# Reading a minibinder's interface with a YugN-like protein

The starting design is a 76-residue minibinder that lays its third strand alongside a strand of its target, a YugN-like family protein from Bacillaceae. Every structure and binding effect described here is a computational prediction, and none has been measured.

Target sequence: MVFKDSGLAGTQKTFAELEKVMKKLGFTRWTWDYDHATYDMRFDDLDNKQTYYLRVRANCIQGRLESPRAVLKLEDPIMGRHILHHGMDYDAEIPQKFVQTAEQVIGTLKEQLEVA

Starting binder sequence: RNKMKKTLKLKIYPEGDVYNLYIILKGTQIEAIFDKSFFSSEEDVKRFARKSVMDVFGFTEEELEEEYNVKIELYQ

Co-folded model of the target and the binder:
Amino acid sequence: MVFKDSGLAGTQKTFAELEKVMKKLGFTRWTWDYDHATYDMRFDDLDNKQTYYLRVRANCIQGRLESPRAVLKLEDPIMGRHILHHGMDYDAEIPQKFVQTAEQVIGTLKEQLEVA
Amino acid sequence: RNKMKKTLKLKIYPEGDVYNLYIILKGTQIEAIFDKSFFSSEEDVKRFARKSVMDVFGFTEEELEEEYNVKIELYQ
Repeated sequence: MVFKDSGLAGTQKTFAELEKVMKKLGFTRWTWDYDHATYDMRFDDLDNKQTYYLRVRANCIQGRLESPRAVLKLEDPIMGRHILHHGMDYDAEIPQKFVQTAEQVIGTLKEQLEVA
Repeated sequence: RNKMKKTLKLKIYPEGDVYNLYIILKGTQIEAIFDKSFFSSEEDVKRFARKSVMDVFGFTEEELEEEYNVKIELYQ
């Protein structure tokens, strides 16, 4: 699922600015290379034993990671269901309670990036 | 009064240089991870955890106090 109307896509921040906000909101960062950062928040449905991730991707458009002055451009947030062995199913139906919670988190993220 | 307050558990686990915060409401668990360097005291950690649940679920302070039985545990 893609949150297409998030207002985040195309937002540009330095790595220092973005990292500060994302860490303050409790996201975990994955950085595999000098050009991409992935921020995840884990959502567990304990009754059905299903795991979902809210994921915010950022692409380095100037400099390189993890330089605090690197400039990153955000994509729209996505949510997928975790599948065995490192997989994400972005076509899986997302429980409405998680969609609503993700939209709340995204709204907070947008507000805090605007003041960063 | 409304005797059926919902239970909201905030479980905080130290793990190396971070705290893992588990926000548990009914059959839902959300994990948030924070650097220990953000906090100066145990009270600061617990206060921040409570604020995080308001940010994640969008609760007002009044809703949290009136509708929920909030249990905050910091583990060692």

Binder G27, Q29, E31 and I33 form backbone hydrogen bonds with target L46, D44, R42 and G26, respectively. Binder T28 hydrogen-bonds to target K97 and rests against F98, while binder I30 lies on target M41 and F43. Further along, binder F34 covers target K24, L25 and G26, and binder D35 forms a salt bridge with target K23. From the binder's helix, V56 reaches target V105.

Each round alters the current lead, the best design so far, and is judged against it. All substitutions are in the binder.

## Strand 3 and helix 1

Problem: What does I30E, in strand 3, do in round 1?

Solution: Predicted binding is sharply reduced. Isoleucine sits against target M41 and F43, whereas the glutamate variant cannot be placed on the target with confidence. Burying a charge against these nonpolar side chains is probably costly.

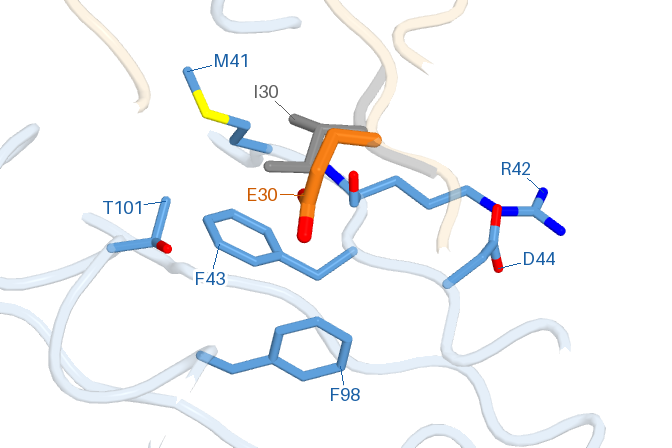
I30E laid onto the earlier pose near target M41 and F43, with the old side chain gray, the new one orange and target residues blue. Only one of the repeated predictions is pictured each time, with dashes for its possible hydrogen bonds; the discussion ignores those that don't recur across predictions.

Problem: Round 2 tries I33T on the same strand. What follows?

Solution: Predicted binding is essentially unchanged. Threonine keeps the backbone bond to target G26 and adds a hydrogen bond to target T28, while binder V56 gains contact with target L25. The new bond may merely repay the cost of taking a hydroxyl out of water. The starting design remains the lead.

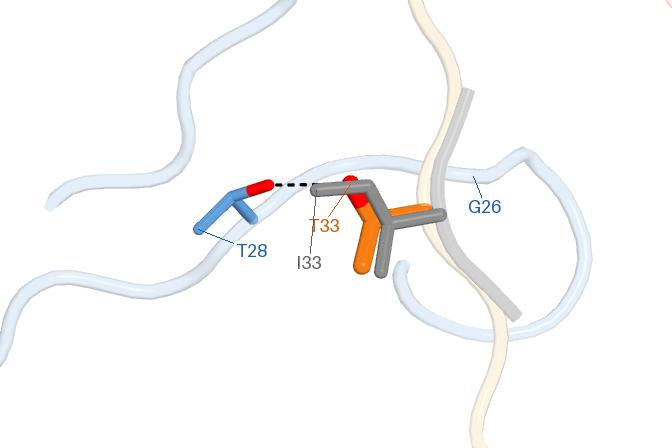
I33T beside target G26 and T28.

Problem: How does V53A, in helix 1, fare in round 3?

Solution: It improves predicted binding and joins the current lead. Neither side chain touches the target steadily, so contacts do not explain the gain. Alanine favors helices more than valine does, which may help the binder hold its shape.

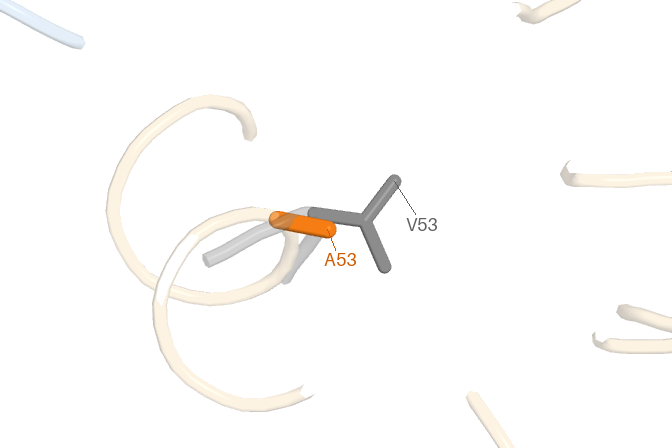
V53A, with no target residue close enough to draw.

## Around binder position 29

Problem: Round 4 puts a positive charge on strand 3 with Q29K. What happens?

Solution: Predicted binding is reduced. Glutamine hydrogen-bonds to target D44 through both backbone and side chain, and leans on target L46. Lysine keeps the backbone bond and the L46 contact, and trades the side-chain hydrogen bond for a salt bridge. The neutral amide apparently suits this spot better than a flexible, charged group.

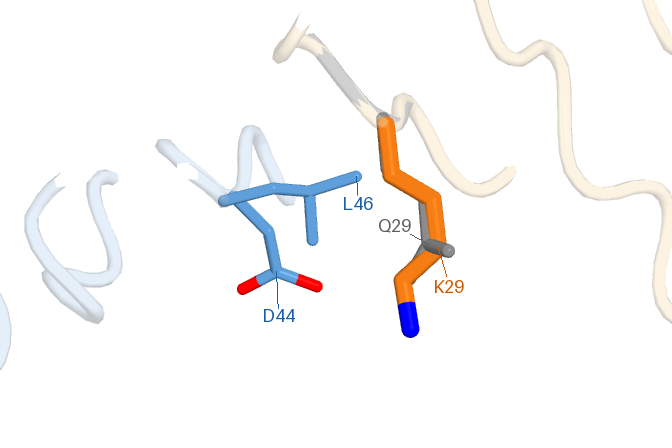
Q29K with target D44 and L46.

Problem: And what of Q29N, in round 5?

Solution: Predicted binding is greatly reduced, and no reliable bound arrangement emerges. Asparagine keeps the amide but is one carbon shorter, so it may be unable to reach target D44 while resting on L46.

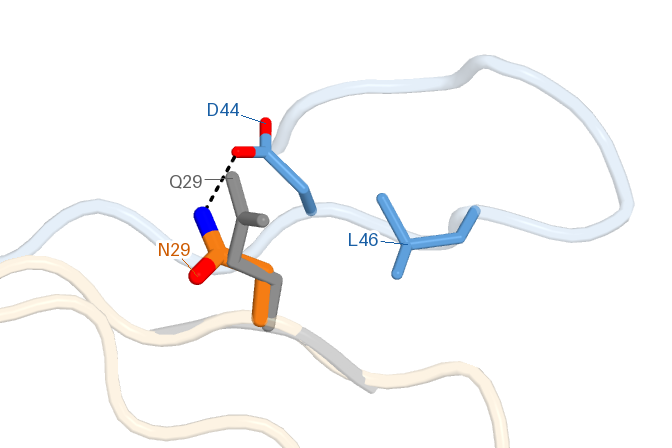
Q29N near target D44 and L46.

Problem: Round 6 pairs strand and helix substitutions, Q29L/F57K. How do they do?

Solution: Together they reduce predicted binding severely and leave the complex uncertain. Leucine has no side-chain group to hydrogen-bond with target D44, and lysine puts a charge where binder F57 lay against target T101. Either or both could be responsible.

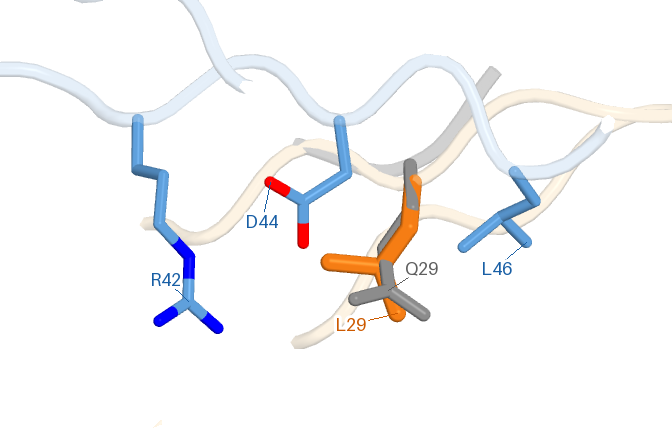
Q29L, one of the pair, near target R42, D44 and L46.

## Helix 1 and the far end of strand 3

Problem: What comes of removing a charge from helix 1 with E43A in round 7?

Solution: Predicted binding stays about level, and the substitution is not kept. Binder position 43 has no lasting target contact with either side chain, so there seems little to lose.

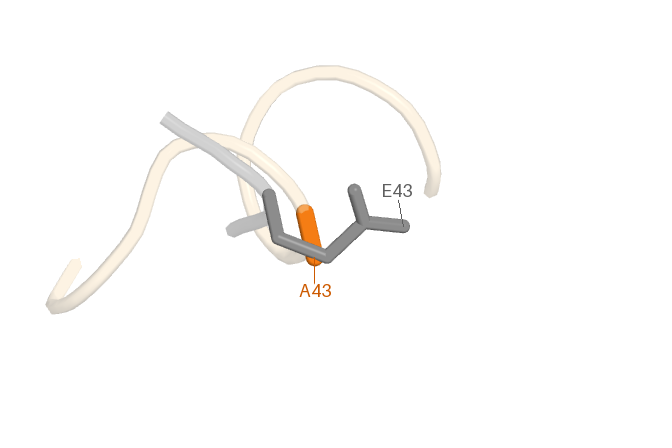
E43A, with no target residue near enough to show.

Problem: In round 8, what is the effect of F34S on strand 3?

Solution: A large reduction in predicted binding follows. In the current lead, the ring covers target L25 and G26, and with serine no dependable docking is found. Glycine leaves backbone exposed for a broad ring to lie on, a surface that serine is probably too small and polar to cover.

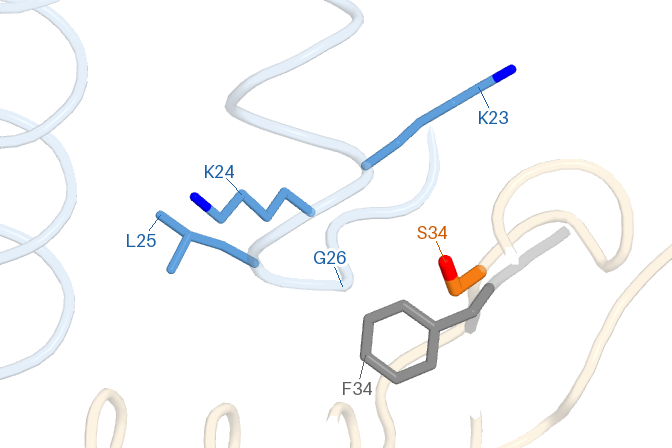
F34S near target K23, K24, L25 and G26.

Problem: Round 9 moves one residue back for I33V. What results?

Solution: Predicted binding is improved, and V33 is carried forward alongside A53. The backbone bond to target G26 persists and nothing is added, so the contacts leave this gain unexplained. Isoleucine, threonine and valine all branch at the beta carbon, which suits strands; valine may do best by being both compact and nonpolar.

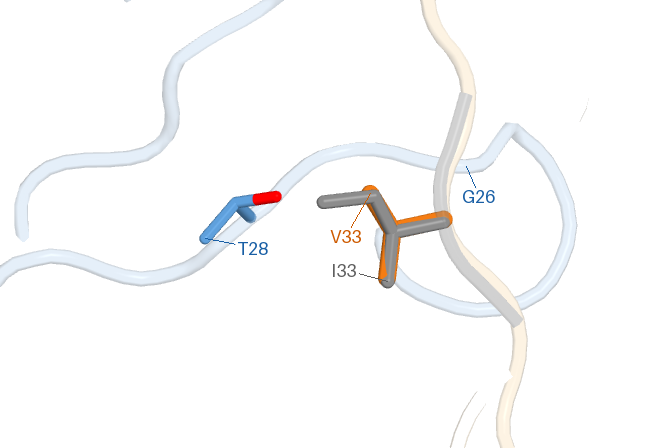
I33V beside target G26 and T28.

## The target-facing side of helix 1

Problem: Round 10 enlarges an aromatic ring with F48W. How does the design respond?

Solution: Predicted binding hardly moves, and F48 stays. Both rings lie against target K24, whose long carbon chain can support an aromatic face. Tryptophan finds no further partner for its extra area.

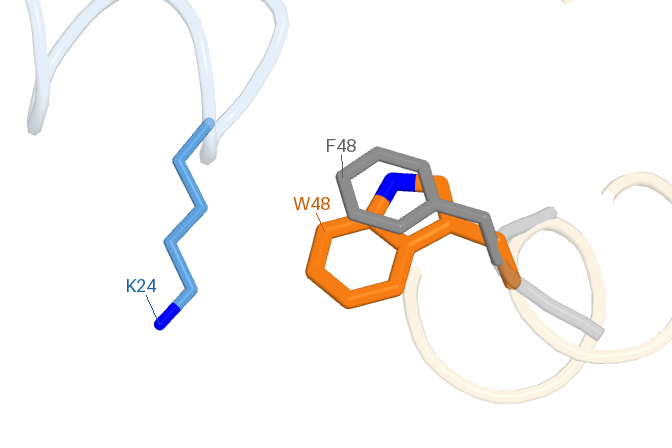
F48W beside target K24.

Problem: What does lengthening an acidic side chain, D55E, do in round 11?

Solution: It leaves predicted binding about the same and is not adopted. Glutamate retains the hydrogen bond to target T108 that involves backbone, but loses aspartate's close packing there. That packing appears to contribute little.

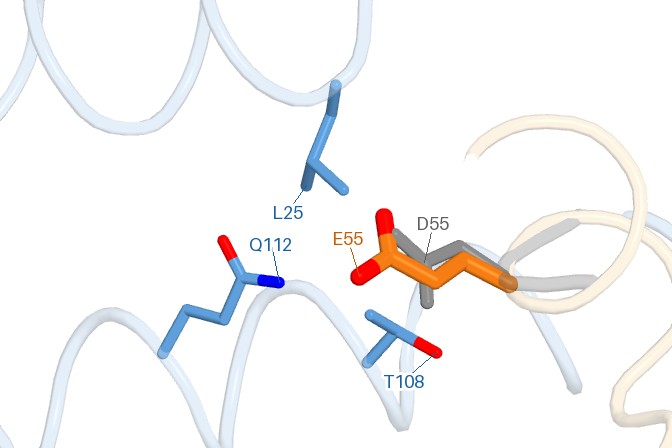
D55E with target L25, T108 and Q112.

Problem: How does F57Q, near the end of the helix, perform in round 12?

Solution: Here predicted binding is reduced. Phenylalanine rests on target T101, while glutamine only grazes T101 and Q104. Binder T28 gains packing against target K97, but binder F48 loses its contact with target K24. The ring may therefore both cover the target and help seat the binder's helix.

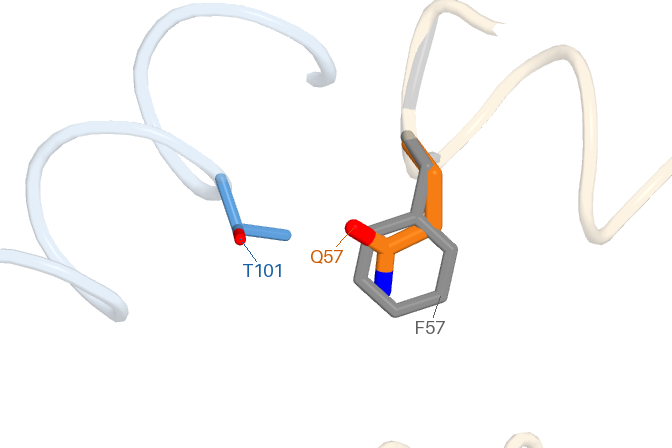
F57Q near target T101.

## Strands 2 and 3 and the nearby loop

Problem: Round 13 places new rings in strand 3 and the following loop with Q29H/F38W. What happens?

Solution: Predicted binding is strongly reduced, with no trustworthy placement on the target. Histidine may not reproduce glutamine's fit with target D44 and L46, and tryptophan adds bulk where binder F38 meets target K23. Earlier results cast suspicion on position 29, but neither substitution is tested alone.

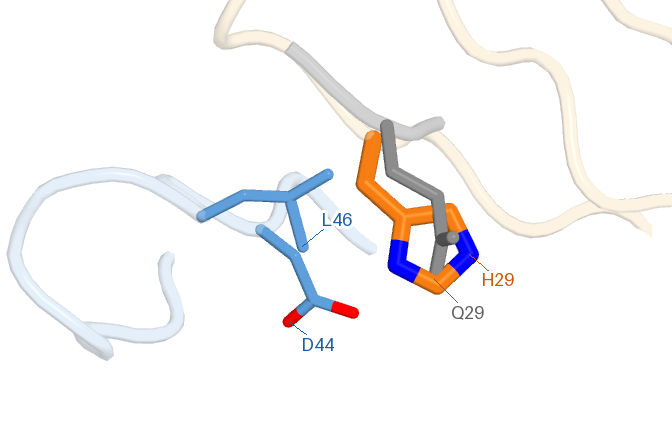
Q29H, one of the pair, near target D44 and L46.

Problem: What does A32D, on strand 3, bring in round 14?

Solution: It brings a steep reduction in predicted binding. Alanine nestles against target G26, whereas the aspartate variant has no well-defined bound position. A carboxylate in this largely nonpolar corner would probably lose its water without finding a partner.

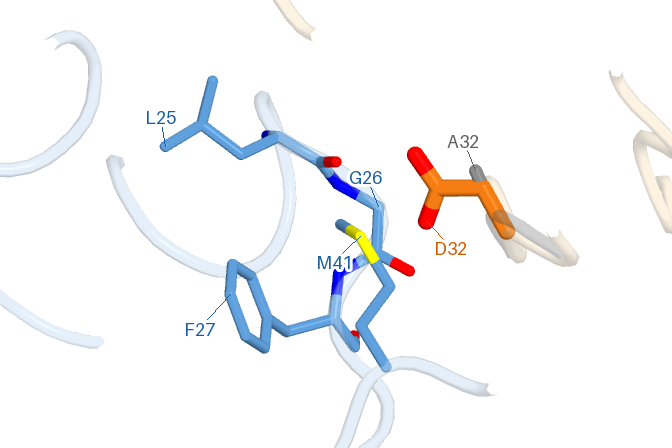
A32D laid onto the earlier pose near target L25, G26, F27 and M41.

Problem: Round 15 exchanges one isomer for another with I30L. What is the result?

Solution: Predicted binding is drastically reduced, and the model no longer settles on a convincing complex. Since leucine and glutamate both fare badly, charge cannot be the whole story. Target M41 and F43 seem to need isoleucine's shape, and its beta branch may also steady the binder's strand.

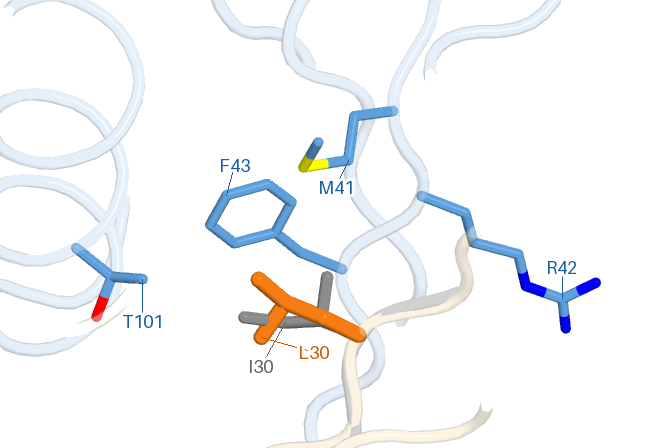
I30L near target M41, R42, F43 and T101.

Problem: How does the loop and helix pair F38E/F48W fare in round 16?

Solution: Predicted binding is practically unchanged, so the current lead stands. Glutamate gives up the contact that binder F38 makes with target K23, while W48 again lies on target K24. Because F48W alone is also neutral, the ring at position 38 appears dispensable.

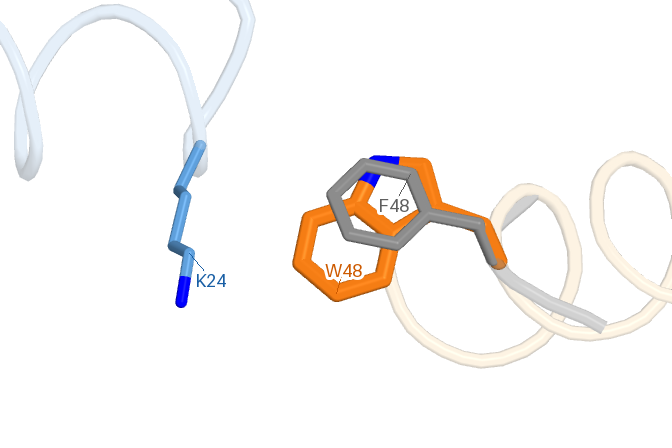
F48W, one of the pair, beside target K24.

Problem: Round 17 turns to strand 2 with I24H. What does it do?

Solution: It reduces predicted binding. Histidine presses against target L46, which isoleucine only brushes, but binder Q29 loses its side-chain hydrogen bond to target D44. The new contact may come at the expense of a more useful one.

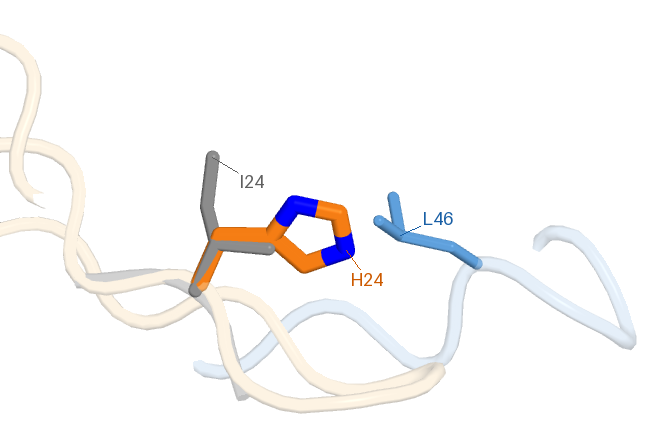
I24H beside target L46.

Problem: What comes of A32L/F38M, in strand 3 and the loop, in round 18?

Solution: Predicted binding is greatly improved, and both substitutions enter the lead. Leucine keeps alanine's contact with target G26 and extends to target M41. Methionine only skims target K23 and K24, and binder D55 loses its hydrogen bond and packing with target T108. Fuller nonpolar packing at position 32 is a plausible explanation, but the credit belongs to the pair, since neither is tried alone.

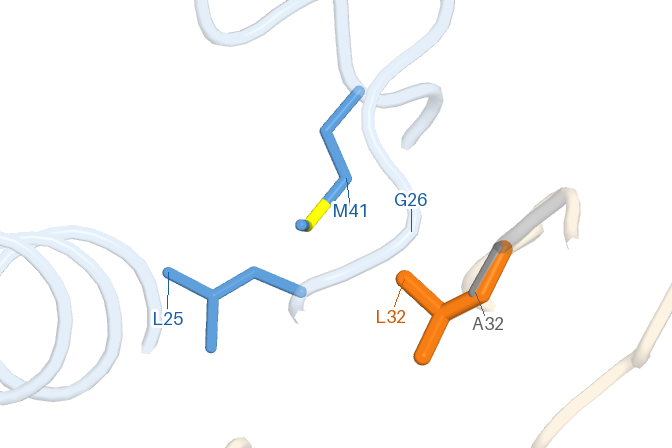
A32L, one of the pair, with target L25, G26 and M41.

## What this target wants

The best design overall carries A32L/I33V/F38M/V53A. Its modelled interface is confident, and its predicted binding is greatly improved over the start.

Final binder sequence: RNKMKKTLKLKIYPEGDVYNLYIILKGTQIELVFDKSMFSSEEDVKRFARKSAMDVFGFTEEELEEEYNVKIELYQ

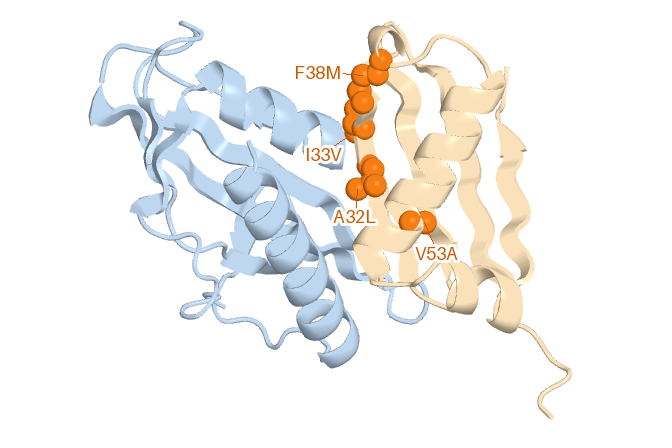
The whole final complex, with the target pale blue, the binder pale orange and side chains that differ from the start as orange spheres.

The predictions favor a binder strand that keeps its backbone bonds to target L46, D44, R42 and G26. Along it, they prefer glutamine at binder position 29 for target D44 and L46, isoleucine at 30 for target M41 and F43, and phenylalanine at 34 over target L25 and G26. Position 32 does well with a nonpolar side chain, best as leucine paired with methionine at 38, and valine leads at 33.

In the binder's helix, the predictions favor alanine at 53 and phenylalanine at 57 against target T101. Positions 38, 43, 48 and 55 tolerate some change. The things to avoid are acidic side chains at 30 or 32, small or polar replacements for the rings at 34 and 57, and disturbance of the hydrogen bond between binder Q29 and target D44. At 29 and 30, even close chemical relatives greatly reduce predicted binding.